# A minibinder against the general stress protein CsbD

A glycine marked the site on the target, the general stress protein CsbD from Bacteroidota. It sat where a helix gave way to the C-terminal loop, near another helix bearing a mixture of aliphatic, polar and charged side chains.

The target sequence, possibly one domain of the protein: MQSVPRAQNKVNIPFKVVGNWDVQSKTLKEKFSQLTDADLKFETGKEEELLKRVETRLNKKREEVINIIQKGQPKV

The starting binder, 69 residues long: SSEEEEEEERATRIALRYWRKVQNNTMTTRDAIRRANRATGGKNPEAIAQVFAIMAGMDYDEALEIILS

Predicted complex (target, then binder):
Amino acid sequence: MQSVPRAQNKVNIPFKVVGNWDVQSKTLKEKFSQLTDADLKFETGKEEELLKRVETRLNKKREEVINIIQKGQPKV
Amino acid sequence: SSEEEEEEERATRIALRYWRKVQNNTMTTRDAIRRANRATGGKNPEAIAQVFAIMAGMDYDEALEIILS
Repeated sequence: MQSVPRAQNKVNIPFKVVGNWDVQSKTLKEKFSQLTDADLKFETGKEEELLKRVETRLNKKREEVINIIQKGQPKV
Repeated sequence: SSEEEEEEERATRIALRYWRKVQNNTMTTRDAIRRANRATGGKNPEAIAQVFAIMAGMDYDEALEIILS
């Protein structure tokens, strides 16, 4: 967001994928049918690459993509 | 293990089946979550909660609490 942040997630912690990513990624493909397995391929430590692929595929901003993915994440 | 992977896939598939009932207005979200958990034998409540959190846009902990309550 260029003018006002939408998601005021004041995390001092980088975005992190937690929980069962296989379940989450399969579900995301059902919700957003344009996502591919390649878009959702994730390796520990490569959260930024994942976010960029999903941002590009869905044409959504980083904060929106984080919010979408965090819905399926247990709170740590 | 491949057995755990198959269980996760089954739980995901079952949860999505019940989610479609919510989309078709044939079942409430709360009922769908509970029934999906029963249909999986209660073996993977986290997978159920993850599916409904993403599909319904609800909080994961809320979905999980419906199962555990």

That glycine was target G72. The binder's third helix lay across it and across target V23 to K31, with the first helix reaching target N20 and E30 and the fourth meeting the loop from Q73 to K75. All structures were computed, and the effect of each substitution was inferred from a model's assessment of the predicted interface, not measured.

## Round 1: A53T

Binder A53, in the third helix, only grazed target K71 and G72. Replacing it with threonine gave a predicted loss. T53 pressed more fully against both residues, but binder Q50 lost target V23 and binder D61 lost target K75, suggesting that the added bulk propped the surfaces apart.

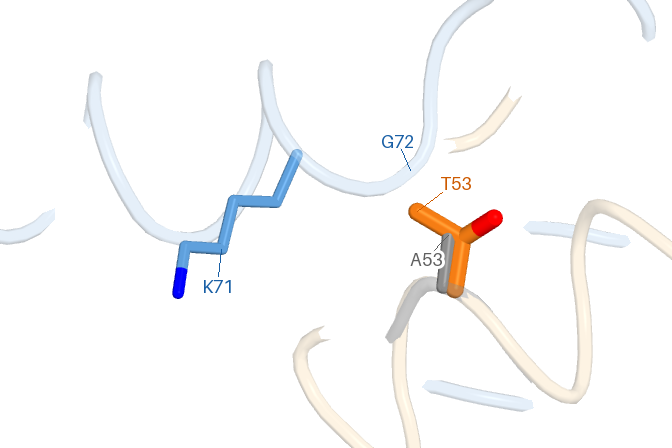
Binder A53T beside target K71 and G72, with the old side chain gray, the new one orange and target residues blue. Here and below, any dashes link polar atoms that lie close in one sampled model; some don't hold up in repeat predictions, and the text doesn't count them.

## Round 2: Q50Y and M55P

Both substitutions fell in the third helix. Binder Q50 had touched target V23 and Q24 and hydrogen-bonded to the G72 backbone, while M55 had covered target T27, E30 and K31. The predicted loss was large, and the binder could no longer be placed reliably. Proline may have distorted the helix, or tyrosine may have been too bulky; the pair left that open.

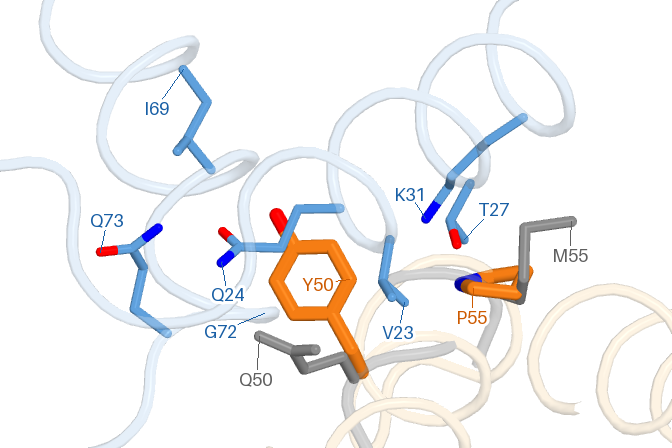
Binder Q50Y and M55P, laid onto the earlier pose near target V23, Q24, T27, K31 and G72.

## Round 3: M55R

Here arginine alone replaced the binder methionine lying over target T27, E30 and K31. A large predicted loss followed, with no dependable model of the complex. Although target E30 offered an opposite charge, the patch probably suited a nonpolar side chain, and arginine would also have brought positive charge close to K31.

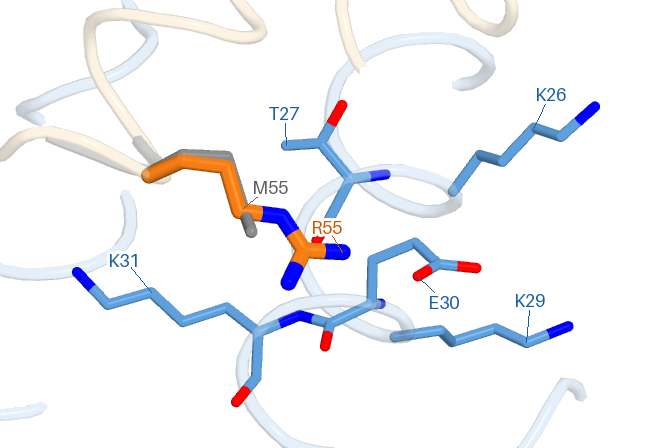
Binder M55R, superposed on the earlier pose beside target T27, E30 and K31.

## Round 4: A47M and M58Q

Binder A47, in the third helix, rested against target V23, and M58, in the following loop, brushed target K71. Together the substitutions produced a large predicted loss. The binding geometry became uncertain, leaving no contacts to explain it. Crowding at V23 was plausible, but the loop substitution could equally have been responsible.

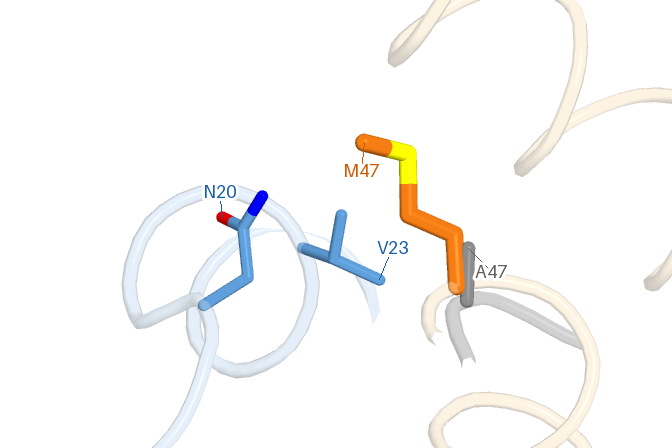
Binder A47M with target N20 and V23.

## Round 5: E9D and V51M

Binder E9, in the first helix, just reached target K26, while V51, in the third, sat against target T27. The pair came out as a predicted loss. Yet D9 formed a salt bridge with K26, M51 kept T27, and binder Y60 gained a backbone hydrogen bond to target K71 and contact with G72. Binder Q50 lost target V23, perhaps because methionine shifted the helix, though neither substitution was tested alone.

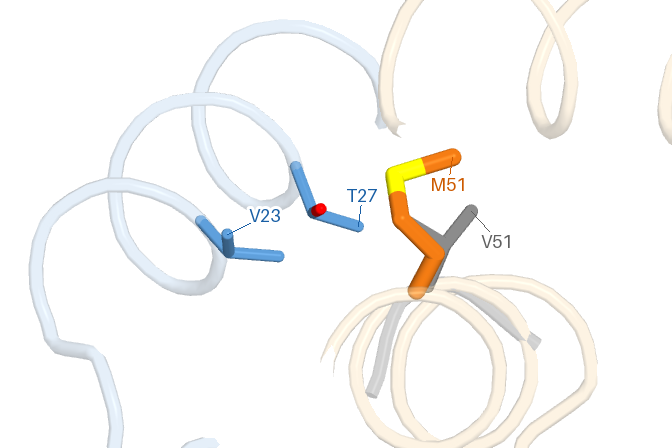
Binder V51M with target V23 and T27.

## Round 6: M55L

Leucine took the place of binder M55 against target T27, E30 and K31, and the result was a predicted loss. L55 retained T27 and K31 but fell short of E30. Set beside the heavier losses in the arginine and proline variants, this suggested that the position needed both hydrophobic character and methionine's flexible reach.

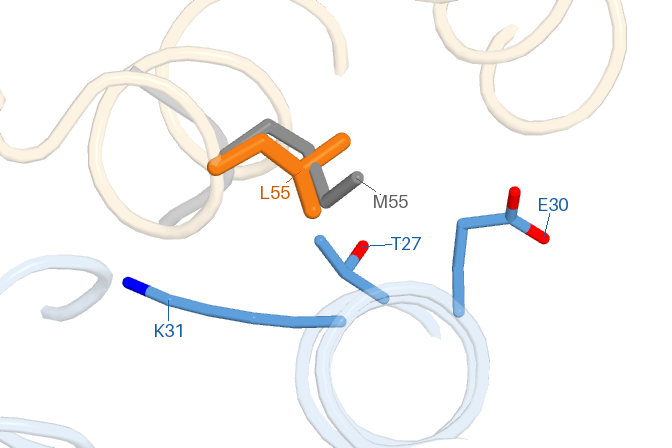
Binder M55L facing target T27, E30 and K31.

## Round 7: Y60Q

Binder Y60, in the fourth helix, lay along target Q73 and P74. With glutamine there, the prediction was essentially unchanged, and the working design kept tyrosine. Q60 hydrogen-bonded to the backbone of target K71, G72 and Q73, and the binder G57 backbone bonded to K71, while binder D61 lost target K75. The new polar contacts apparently offset the lost packing.

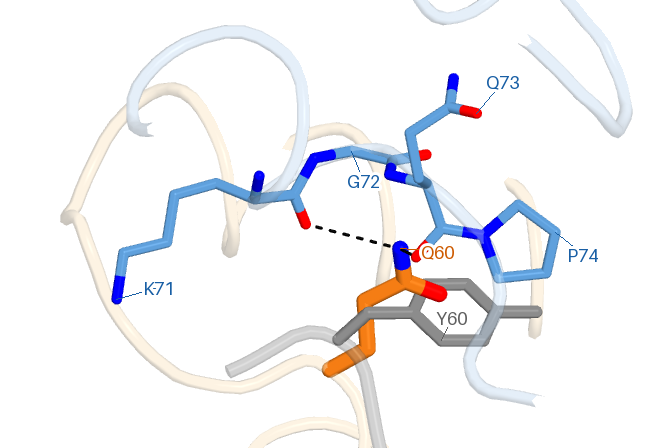
Binder Y60Q alongside target K71, G72, Q73 and P74.

## Round 8: E9Q

This substitution removed the charge from binder E9, on the fringe of target K26. It brought neither a clear predicted gain nor a loss and was not kept. Q9 made the same glancing contact, so the charge seemed to contribute little in this design.

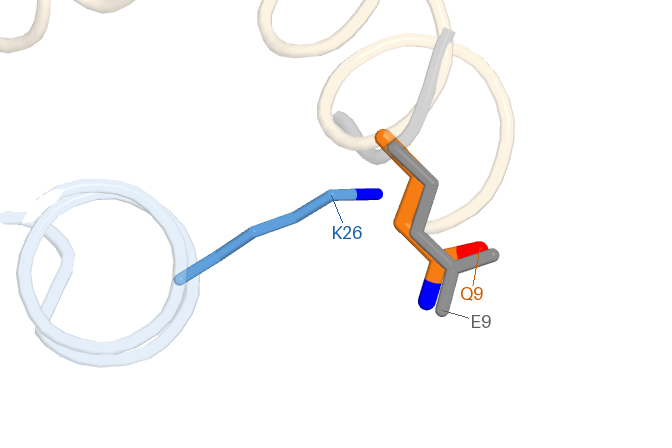
Binder E9Q near target K26.

## Round 9: E8S and L16R

In the first helix, binder E8 hydrogen-bonded to target N20 near the like-charged D22, and L16 leaned on target E30. Changing both led to a predicted loss. Locally things looked sound: S8 kept the N20 bond, and R16 added a salt bridge to its E30 contact. Binder Y60 also gained a backbone bond to target K71, but V51 came away from target T27. That central packing may have outweighed the polar additions.

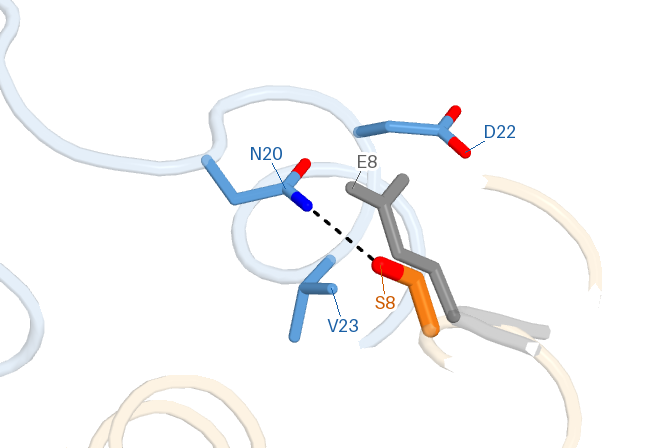
Binder E8S with target N20, D22 and V23.

## Round 10: E9V

Valine replaced binder E9, which had only skimmed target K26. The outcome was a predicted loss, although V9 skimmed K26 too, so the contacts offered no explanation. Since glutamine had been tolerated, valine's lower helix propensity or lack of polarity was a likelier cause than the missing charge.

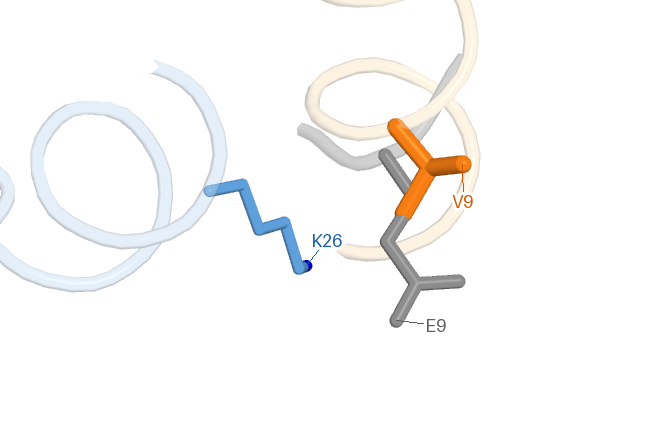
Binder E9V near target K26.

## Round 11: D61I

Binder D61, in the fourth helix, lay against target K75. Isoleucine there brought a predicted loss. I61 found no lasting partner, and binder Y60 lost target Q73, although the G57 backbone gained a bond to target K71. A branched hydrocarbon was probably a poor match for this lysine-bearing stretch of loop.

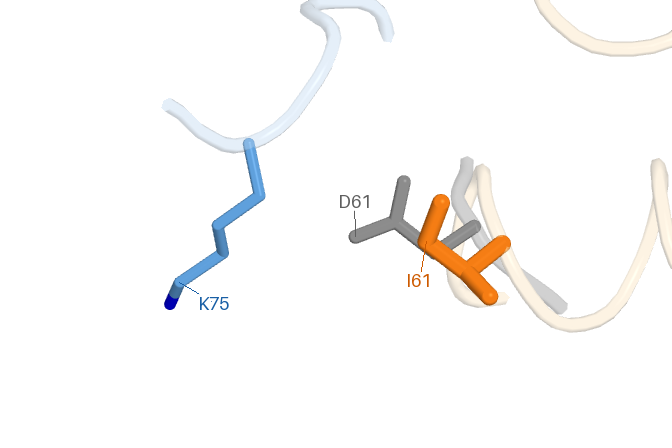
Binder D61I with target K75.

## Round 12: A53G

Glycine removed the methyl group of binder A53, which lightly touched target K71 and G72. This was a predicted gain, and the variant became the working design. G53 itself still only grazed those residues, but binder Q50 gained a hydrogen bond to target Q24, and Y60 gained a backbone bond to target K71 and contact with G72. Trimming the side chain probably let its neighbours settle closer, the converse of threonine's effect.

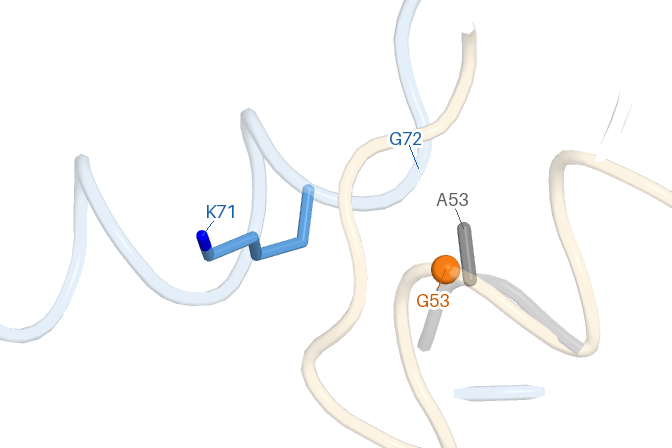
Binder A53G opposite target K71 and G72.

## Round 13: L16K and A47Y

Lysine replaced binder L16 against target E30, and tyrosine replaced binder A47 against target V23. The combination incurred a large predicted loss, with no trustworthy docking arrangement. Both positions had appeared in earlier losing pairs, with a positive charge at 16 or a large residue at 47, so either could have contributed.

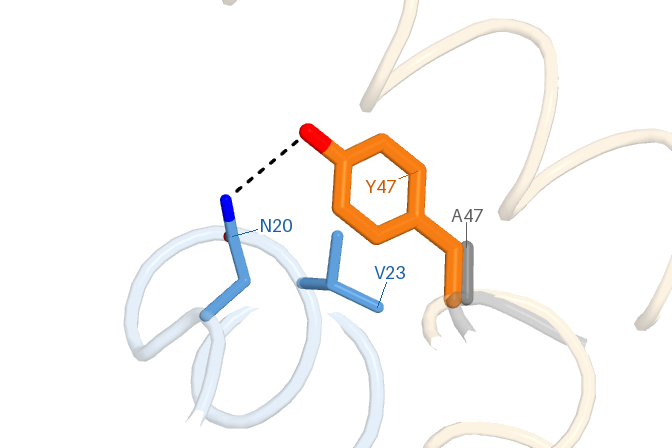
Binder A47Y with target N20 and V23.

## Round 14: G53D

Aspartate went into the spot where binder G53 just met target K71 and G72. The predicted loss was large, and the binder's placement became unreliable. Despite the nearby lysine, there was probably too little room for a carboxylate and its surrounding water. This fitted the preference for glycine over alanine, and alanine over threonine.

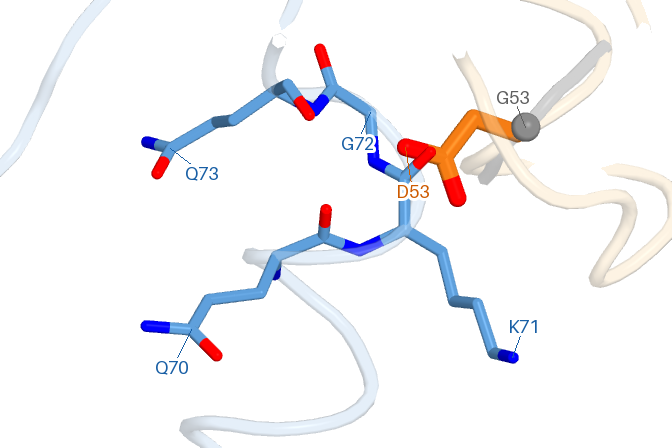
Binder G53D, laid onto the earlier pose beside target Q70, K71, G72 and Q73.

## Round 15: T12K

Binder T12, in the first helix, made marginal contact with target V23 and T27. Lysine caused a large predicted loss and left no well-defined complex. A long, charged side chain may have crowded those residues or been repelled by target K26. A light contact evidently did not guarantee freedom to substitute.

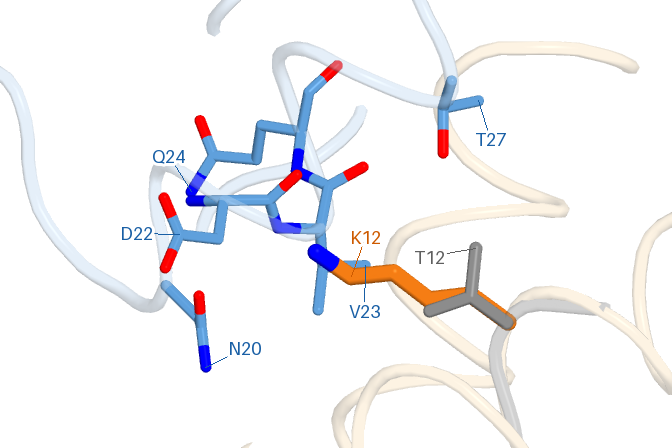
Binder T12K, superposed on the earlier pose near target N20, V23, Q24 and T27.

## Round 16: D61E

In the working design, binder D61 now only brushed target K75. Lengthening it to glutamate yielded a predicted gain, carried forward alongside A53G. E61 lay against K75 and hydrogen-bonded to its backbone, while binder D59 formed a salt bridge with target K71. The extra methylene seemed to supply reach while preserving the polar end that isoleucine lacked.

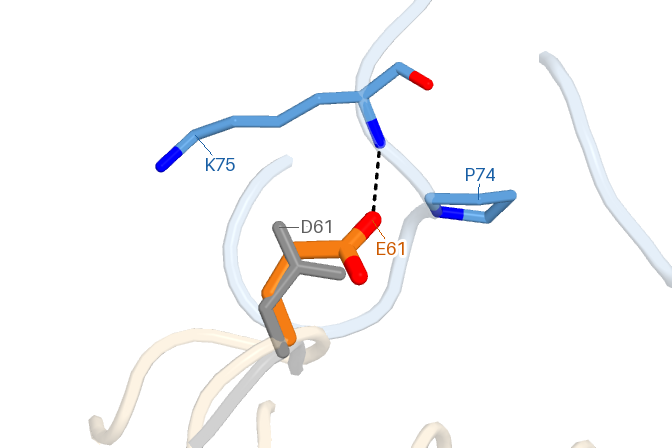
Binder D61E with target P74 and K75.

## Round 17: Y60Q

Binder Y60 by now covered target G72, Q73 and P74 and shared a backbone hydrogen bond with K71. In this setting, glutamine gave a large predicted loss. Q60 again bonded to the target backbone from K71 to Q73. However, binder E61 lost its bond to target K75, and Q50 lost its bond to the target N20 backbone and its packing with Q24. New contacts from binder Q50 to target V23 and from I54 to target K31 did not compensate. The once dispensable ring had apparently come to support the adjusted interface.

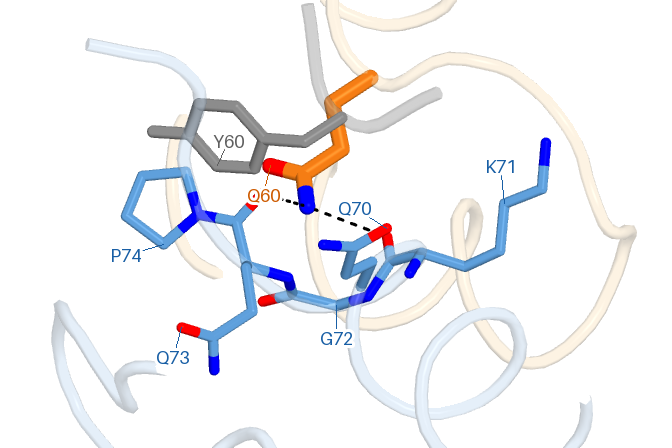
Binder Y60Q alongside target Q70 through P74.

## Round 18: R13D and A47V

Binder R13, in the first helix, had no persistent target contact, while A47 rested on target V23. The pair gave a predicted gain and was kept. D13 formed a salt bridge with target K26, and V47 maintained the V23 contact. Binder T12 also settled against K26, while E8 drew away from target D22 and V23. Charge complementarity and a modestly larger hydrophobic group were both plausible contributors, but could not be separated.

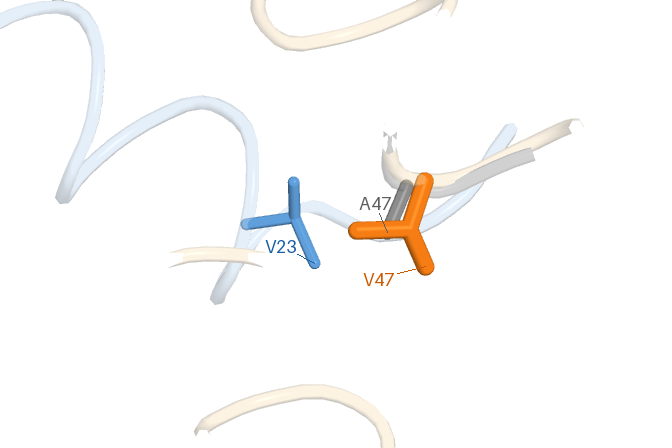
Binder A47V against target V23.

## The resulting design

The best design carried R13D, A47V, A53G and D61E. It showed a large predicted gain over the start, with a confidently modelled interface.

Its sequence: SSEEEEEEERATDIALRYWRKVQNNTMTTRDAIRRANRATGGKNPEVIAQVFGIMAGMDYEEALEIILS

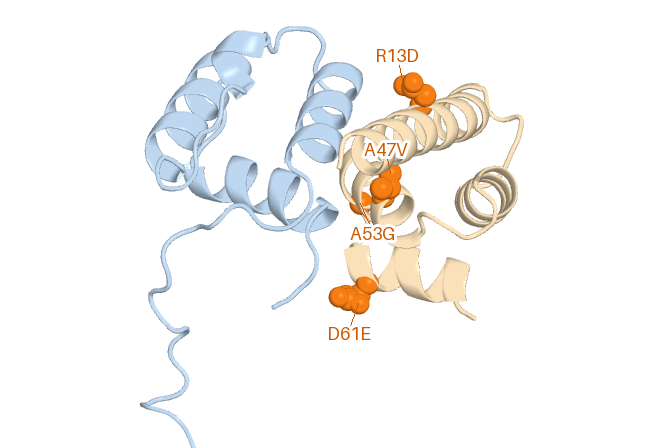
The whole final complex, with the target pale blue, the binder pale orange and side chains that differ from the start as orange spheres.

## What the predictions favored against CsbD

The predictions favored a hydrophobic centre on the binder's third helix: V51 on target T27, I54 spanning target Q24, T27, L28 and G72, and a long, flexible M55 over target T27, E30 and K31. Binder Q50 added hydrogen bonds to target N20 and Q24. I54 was never varied, so its role rested on contacts alone. Opposite target G72, binder position 53 did best with no side chain.

Around that centre, the preferred design met target lysines with acids: E9 and D13 at K26, D59 at K71 and E61 at K75. Binder L16 and R20 engaged target E30, and aromatic Y60 lay along the target loop.

The predictions disfavored bulk at binder position 53, leucine or arginine at 55, lysine at 12, valine at 9 and isoleucine at 61. Residues larger than valine at 47 were suspect, though tested only in pairs. Glutamine at 60, neutral at first, was strongly disfavored once nearby positions had changed.